Reading side-chain swaps in a minibinder for a serine/threonine protein phosphatase

The starting design is a 70-residue minibinder that rests its second and third helices against a serine/threonine protein phosphatase. No experiments are involved: all structures and binding effects are computational predictions.

Target sequence: MAGIVKHLGDTHLGHKKVFKPRGFDTQEAHDAAVIDSIFQGLKSRDVLELAGDICFIGAEGFIRLMREGAKRNIDEFKRRPVPDDWRPNFIIRVAQGNHDSFKMLLSLYMDGWISSFGAMYERDTPVGRVLTTHVPYQLDRWAYNIHGHLHENIREEREYLNCSWEQFKRPVTLAELLYTNLGIVL

Starting binder: SREAQIRFTEDILAALRAGEDVKEALPKKISSQLDDPAYYKGLKKLAIAIVREDREEAIRVAEEILAELR

Predicted complex (target, then binder):
């Protein structure tokens, strides 16, 4: 059974200040909520396609937060420790944001936590070719651009589909993003 | 028209308050209302709340839209 691609931008894990405007009392509460939304939203073989600016506390910090989330969200780990070699049963890939260090992303890739990273992802869909980036890009070869970076701000152009945390507070599908165009398909 | 925008938004708000699923209703009769950028942005925020399944936020957003229209 093929998995579903879900999108989430600007997780900002470990960011010292973003928790306040996002309505959390602490950085720890923010990070836990973001991580819990991932475990609650992704099934086996699904693809989490992160739209950049994912983590401010390095690869080790990202892994720690994910392992803590596994402990909270996976019933098996309520009875035993998370194994050192455990990895999620869904795929993670990253469209690099302007705050994502190359060193962090390479470390996550080499340690098997993400399947790839790069400037963009493309896929063919029934509504045309879709581009995933961190920042919104010029559309001359794609029907839609899924992006982060703008947080709560909404572009008027229907081709741009903002998946920053502030928008949906969870990973979302292309179908869910397209619904917010109010039934209009390009 | 502004009157059509108010009526449509009131119908959506009433359905939300009644606990009804507005997911299919929201995109139906909006083509003429999308010529107004401010209203379109308001409806997009409402659609986002519906995708999040956050009924209280959807109600709040619909009320904000109506406050701006009236």
């Amino acid at each position: 059974m093929a998995g579903i691609v879900k999108h989430l931008g600007d997780t900002h894990l470990g960011h010292k200040k973003v928790f306040k405007p996002r309505g959390f009392d602490t950085q720890e509460a923010h990070d836990a909520a973001v991580i819990d939304s991932i475990f609650q939203g992704l099934k086996s073989r699904d693809v989490l396609e992160l739209a950049g600016d994912i983590c401010f506390i390095g690869a080790e910090g990202f892994i720690r937060l994910m392992r803590e989330g596994a402990k909270r969200n996976i019933d098996e780990f309520k009875r035993r420790p998370v194994p050192d070699d455990w990895r999620p049963n869904f795929i993670i890939r990253v469209a690099q944001g302007n705050h994502d260090s190359f060193k962090m992303l390479l470390s996550l890739y080499m340690d098997g936590w993400i399947s790839s990273f790069g400037a963009m992802y493309e896929r063919d869909t029934p509504v045309g070719r879709v581009l995933t980036t961190h920042v919104p890009y010029q559309l001359d070869r794609w029907a839609y651009n899924i992006h982060g970076h703008l947080h709560e701000n909404i572009r008027e152009e229907r081709e741009y589909l903002n998946c920053s945390w502030e928008q949906f507070k969870r990973p979302v599908t292309l179908a869910e993003l397209l619904y917010t165009n109010l039934g209009i398909v390009l | 028209s502004r009157e059509a925008q108010i009526r449509f938004t009131e119908d959506i708000l009433a359905a939300l308050r009644a606990g009804e699923d507005v997911k299919e209703a929201l995109p139906k009769k909006i083509s003429s209302q999308l010529d107004d950028p401010a209203y379109y942005k308001g409806l997009k925020k409402l659609a986002i709340a519906i995708v999040r399944e956050d009924r209280e936020e959807a109600i709040r957003v619909a009320e904000e839209i109506l406050a701006e229209l009236r």

Binder helix 2 lies against the target's Tyr179 and Leu182, while helix 3 runs across Ile154, Arg158, Phe168 and Thr180. Throughout, residues numbered up to 70 are the binder's, and higher numbers are the target's. Each variant is compared with the template, the best design so far.

I30V: keep or toss, binding-wise?

Result: Either, as predicted binding is about the same. Valine packs against the target's Leu182 just as isoleucine does, so the extra carbon seems dispensable. The template retains Ile30.

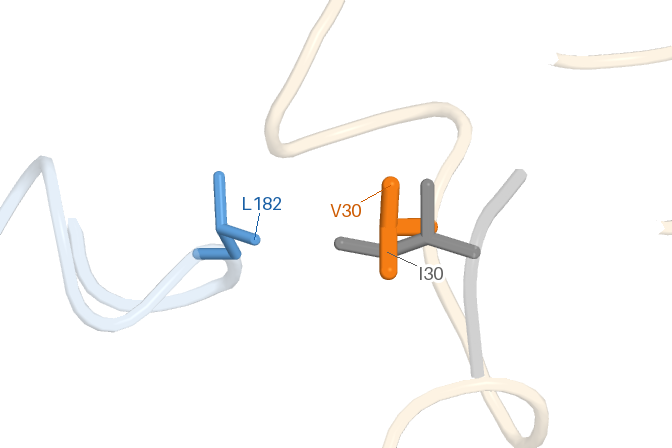
I30V beside target Leu182, with the old side chain in gray, the new in orange and target residues in blue. The close-ups each come from a single predicted structure, whose polar contacts are dashed; only those that persist from model to model count as bonds in the text.

What happens to binding if we go with R52K?

Result: Predicted binding gets much weaker. Arg52, on helix 3, lies against the target's Phe168 and positively charged Lys169, and lysine yields no reliable pose. The charge is unchanged, so arginine's reach or flat guanidinium group may be what matters.

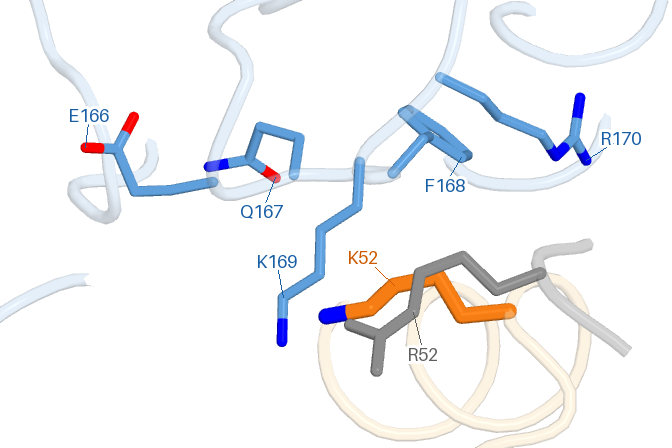
R52K near target Phe168 and Lys169.

Should we worry that V51I might wreck binding?

Result: Yes, binding is predicted to worsen sharply. Val51 nestles among the target's Phe168, Glu176 and Tyr179, its backbone hydrogen-bonding to Arg170. With isoleucine, the binder has no dependable placement, suggesting little room for even one more carbon.

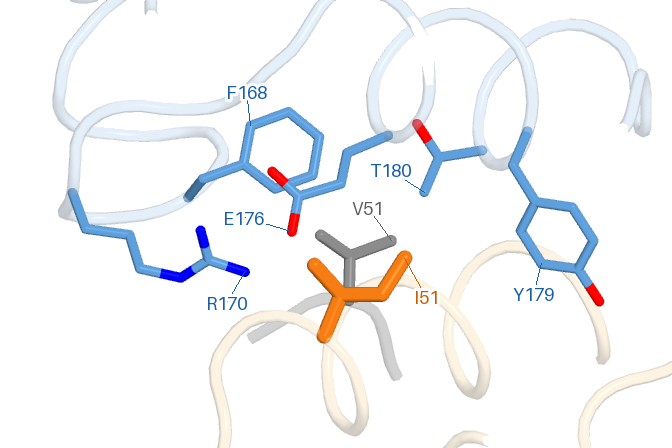
V51I among target Phe168, Arg170, Glu176 and Tyr179.

Do P27M, A47W and V51Y together leave binding intact?

Result: No, they severely impair predicted binding. The original residues all touch the target's Tyr179, and their larger replacements leave no credible pose. Crowding is plausible, but no single swap can be blamed.

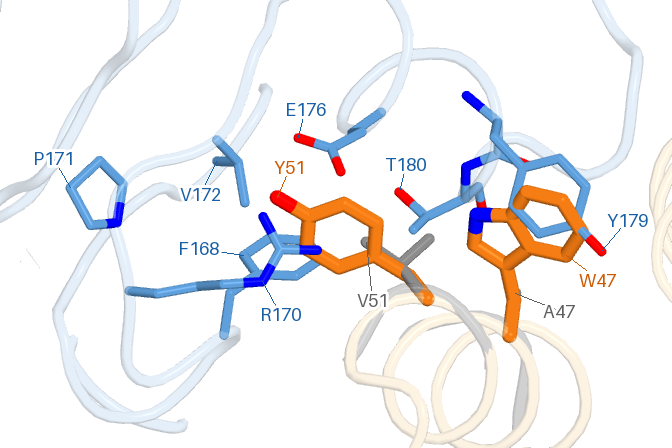
V51Y and A47W laid onto the template's pose, near target Phe168, Tyr179 and Thr180.

P27G: keep or toss?

Result: Keep; predicted binding improves greatly, and this becomes the template. Pro27, in helix 2, packs against the target's Tyr179 and Leu182, whereas glycine only grazes Tyr179 and Gly183.

Removing the rigid ring may let the helix settle differently. The binder's Ile30 now reaches Gly183, Ser31 hydrogen-bonds to the Leu182 backbone, and the Leu34 backbone bonds to Arg158. In exchange, Leu26 and Tyr40 let go of Leu182, and Leu34 leaves Ile184.

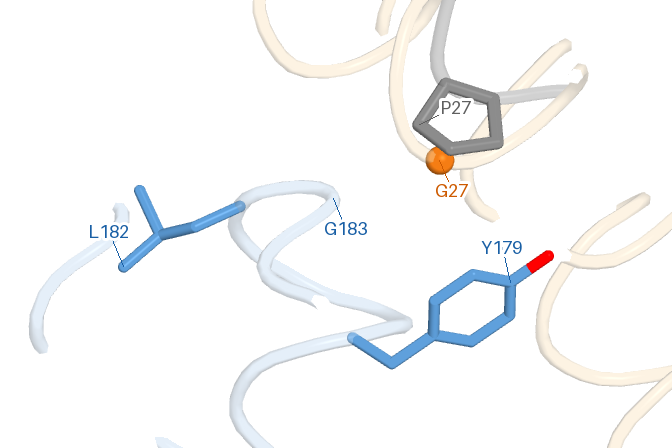
P27G beside target Tyr179, Leu182 and Gly183.

What happens to binding with S31A?

Result: Nothing much, by prediction. Ser31, in helix 2, hydrogen-bonds to the target backbone at Leu182 and Gly183, which alanine merely brushes. These bonds may be worth little more than bonds to water. Ser31 stays.

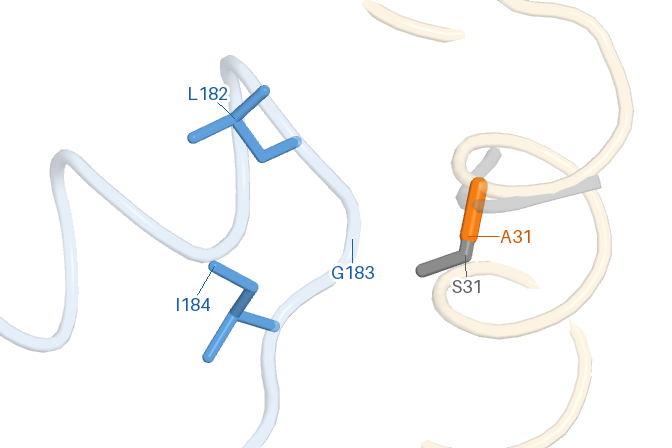
S31A beside target Leu182 and Gly183.

Is there reason to fear that L34G harms binding?

Result: No, it is expected to enhance it, and the swap joins the template. This loop residue gives up its packing on the target's Leu182 but keeps its backbone hydrogen bond to Arg158. The backbones of binder Ile30 and Gln33 now also bond to Arg158, and Pro37 meets Glu156, though Arg52 loses a bond to the Gln167 backbone. A more flexible loop may fold more closely around the arginine.

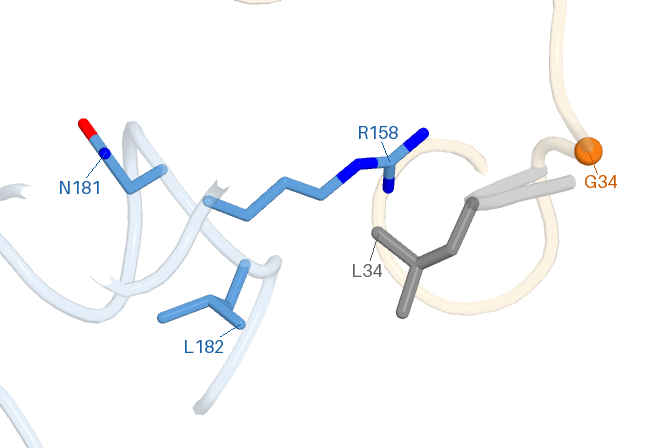
L34G near target Arg158 and Leu182.

Does S31A leave binding intact on this new template?

Result: Yes, it is essentially untouched in the model. Alanine again trades the hydrogen bonds to the target's Leu182 and Gly183 for a light touch, reinforcing the idea that the hydroxyl is optional. The template keeps serine.

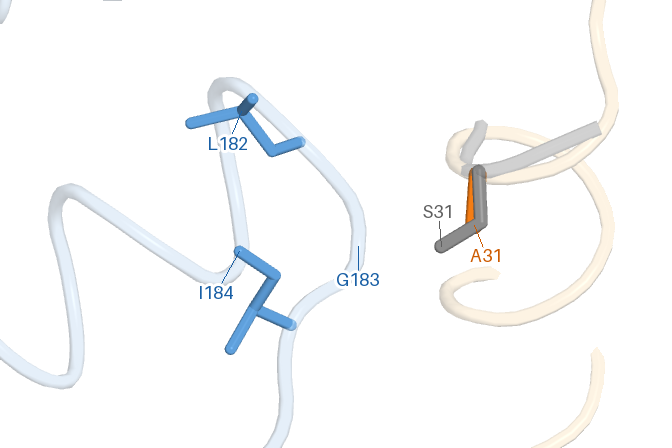
S31A on the updated template, beside target Leu182 and Gly183.

K44S, A47H and R52L together: keep or toss?

Result: Toss; computed binding is far worse, with no trustworthy pose. In the template, Lys44 packs on the target's Ile154 and hydrogen-bonds to Asn181, Ala47 sits against Tyr179 and Thr180, and Arg52 bonds to the Phe168 backbone. The variant removes two long, charged side chains and enlarges a small one, and any of these changes could be responsible.

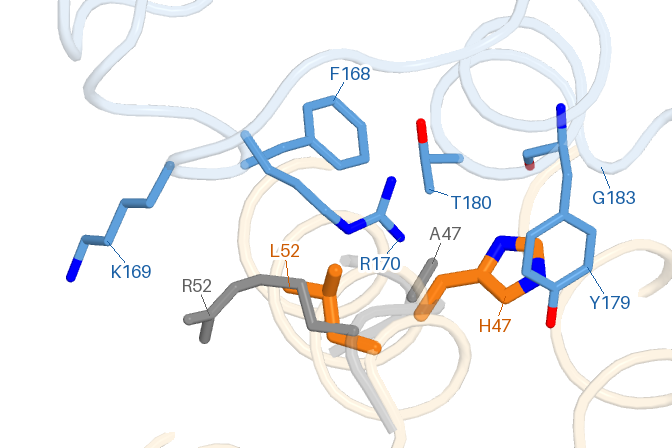
R52L and A47H laid onto the template's pose, near target Phe168, Tyr179 and Thr180.

What happens to binding if we choose K41L?

Result: It is predicted to weaken, so Lys41 stays. This helix 3 lysine packs against the target's Ile154, while leucine makes no lasting contact. Leucine is more hydrophobic, but it may lack the reach.

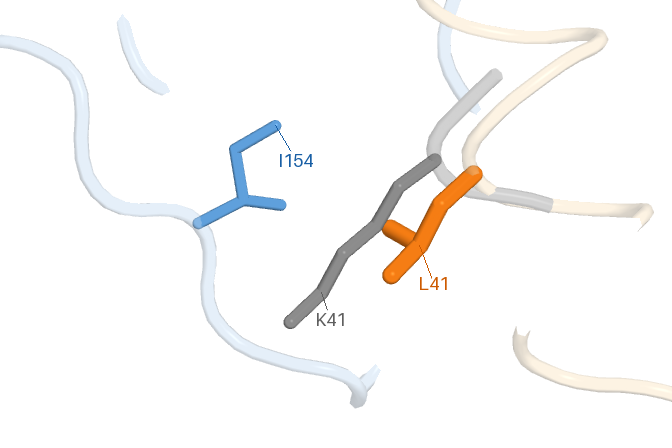
K41L near target Ile154.

Should we be concerned about L26F?

Result: Yes, modelled binding falls steeply. Both leucine and phenylalanine only skim the target's Tyr179 from helix 2, but the binder's Ala47 loses its packing on that ring. The bulkier residue may disturb how the binder's helices fit together, though the contacts hardly explain so large a drop.

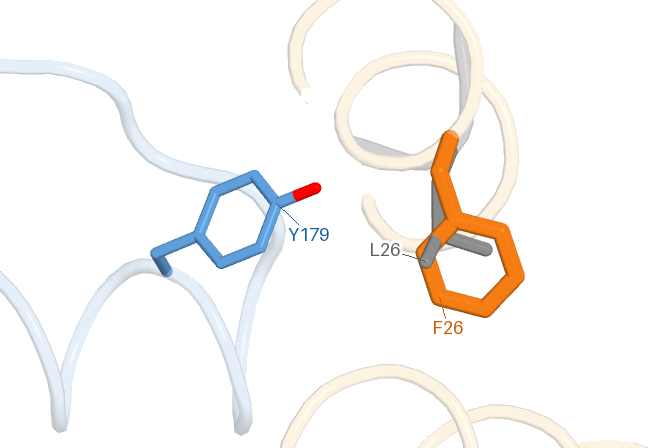
L26F near target Tyr179.

Does K23F leave binding intact?

Result: Yes, the prediction is about the same. Phenylalanine preserves this helix 2 position's packing and backbone hydrogen bond with the target's Tyr179, and adds contact with Val185. The extra contact brings no evident benefit, and Lys23 remains.

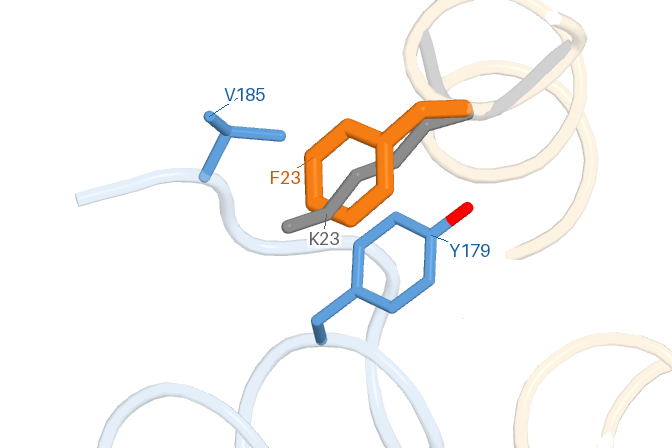
K23F beside target Tyr179 and Val185.

K23F, Y40D and V51H together: keep or toss?

Result: Toss; predicted binding worsens greatly. Phe23 behaves as before, but Asp40 loses tyrosine's hold on the target's Arg158 and Asn181. His51 still touches Glu176 and Tyr179, yet loses Phe168, Thr180 and the bond to Arg170. The binder shifts, separating Pro37 from Glu156 and Arg52 from Phe168. Since K23F alone is neutral, suspicion falls on the other two swaps.

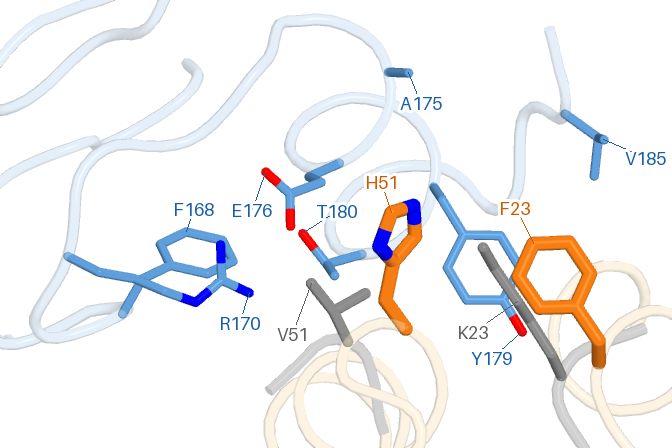
V51H and K23F with target Phe168, Glu176, Tyr179 and Val185.

What happens to binding if we combine I30V, Y40W and K44R?

Result: It improves in the model, and all three enter the template. Val30 keeps isoleucine's contacts. Trp40 retains tyrosine's interactions with the target's Arg158 and Asn181, and its broader ring also covers Ile154 and Glu156. Arg44 still hydrogen-bonds to Asn181 and adds a bond to Gln167.

Nearby, the binder's Lys41 forms a salt bridge with Glu156, and Ser31 replaces Gln33 in bonding through its backbone to Arg158. I30V was neutral on the starting design, so the other swaps are likelier contributors, but neither is tested alone.

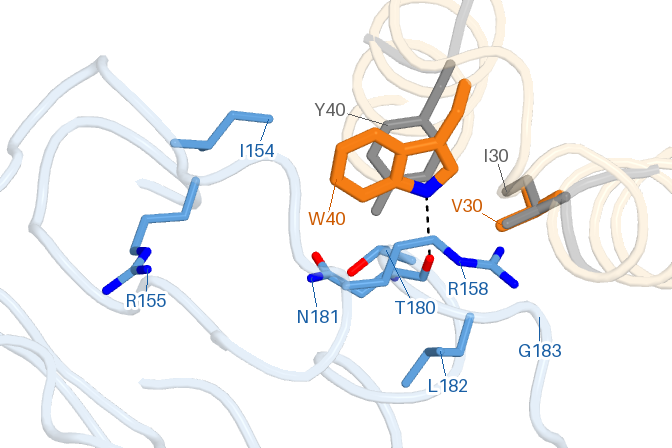
I30V and Y40W with target Ile154, Arg158, Asn181 and Leu182.

Should we worry that K41P might spoil binding?

Result: Yes, binding is expected to worsen, so Lys41 is retained. Proline loses the packing on the target's Ile154 and the salt bridge to Glu156, and the binder's Pro37 and Trp40 also part from Glu156. Like leucine, proline lacks lysine's reach and charge, and it may also distort the helix.

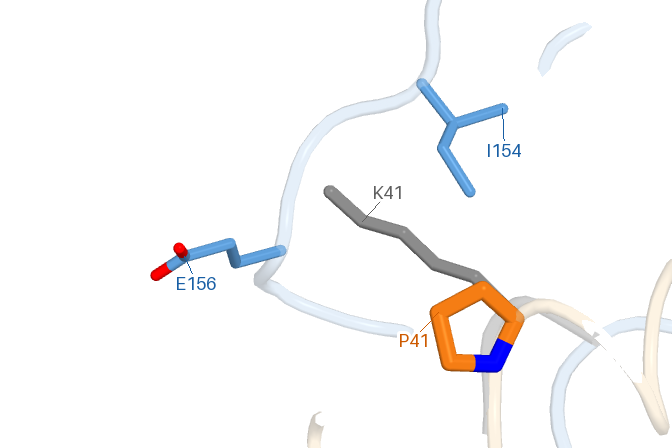
K41P near target Ile154 and Glu156.

Do V30Y, P37Y and A47L together leave binding intact?

Result: No, predicted binding suffers badly. Tyr37 and Leu47 keep their predecessors' partners, and Tyr30 adds the target's Asn181, but the backbones of binder residues 30 and 31 no longer bond to Arg158. Trp40 loses packing on Glu156 and Asn181, and Arg52 sits near the like-charged Lys169. The added bulk may pry the interface apart, though the culprit cannot be isolated.

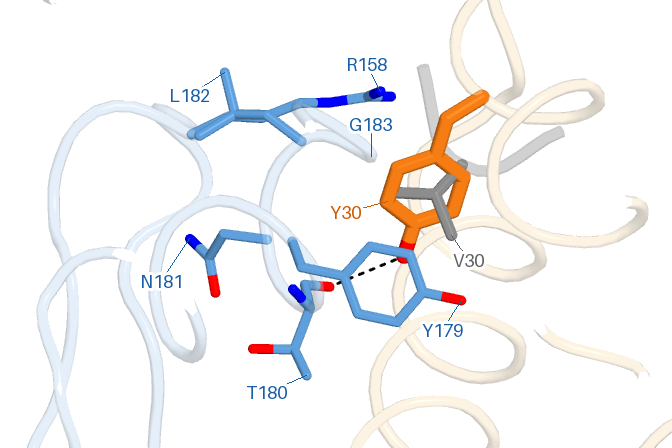
V30Y with target Arg158, Asn181, Leu182 and Gly183.

The best design carries P27G, I30V, L34G, Y40W and K44R. It has a confidently modelled interface and is predicted to bind far better than the start.

Final binder: SREAQIRFTEDILAALRAGEDVKEALGKKVSSQGDDPAYWKGLRKLAIAIVREDREEAIRVAEEILAELR

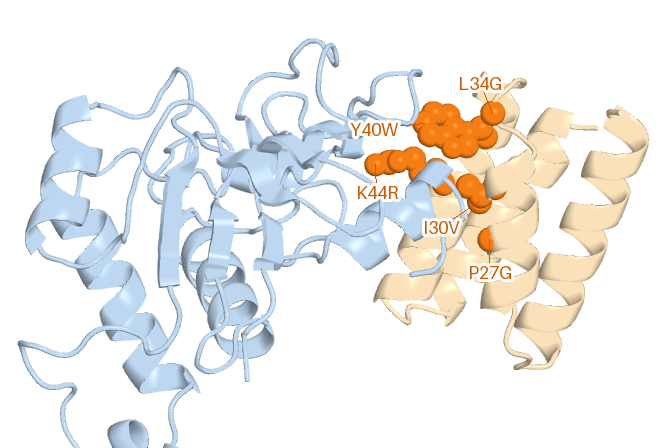
The final complex, with the target in pale blue, the binder in pale orange and side chains that differ from the start as orange spheres.

For this target, the predictions favor compact binder residues against the surface formed by Phe168, Tyr179 and Thr180: valine at 51 and, with less direct evidence, alanine at 47. They favor glycine at 27 and 34, with the backbone around 30 and 31 free to hydrogen-bond to the target's Arg158. Position 30 accepts valine or isoleucine against Leu182, while 23 and 31 tolerate the swaps tried.

Larger side chains are favored elsewhere on helix 3: tryptophan at 40 across the target's Ile154, Glu156 and Arg158, together with arginine at 44 toward Gln167 and Asn181, lysine at 41 for Glu156, and arginine at 52 against Phe168. The predictions argue against added bulk at 26 or 51, against replacing Lys41 with a shorter, uncharged residue, and against assuming that lysine can stand in for Arg52.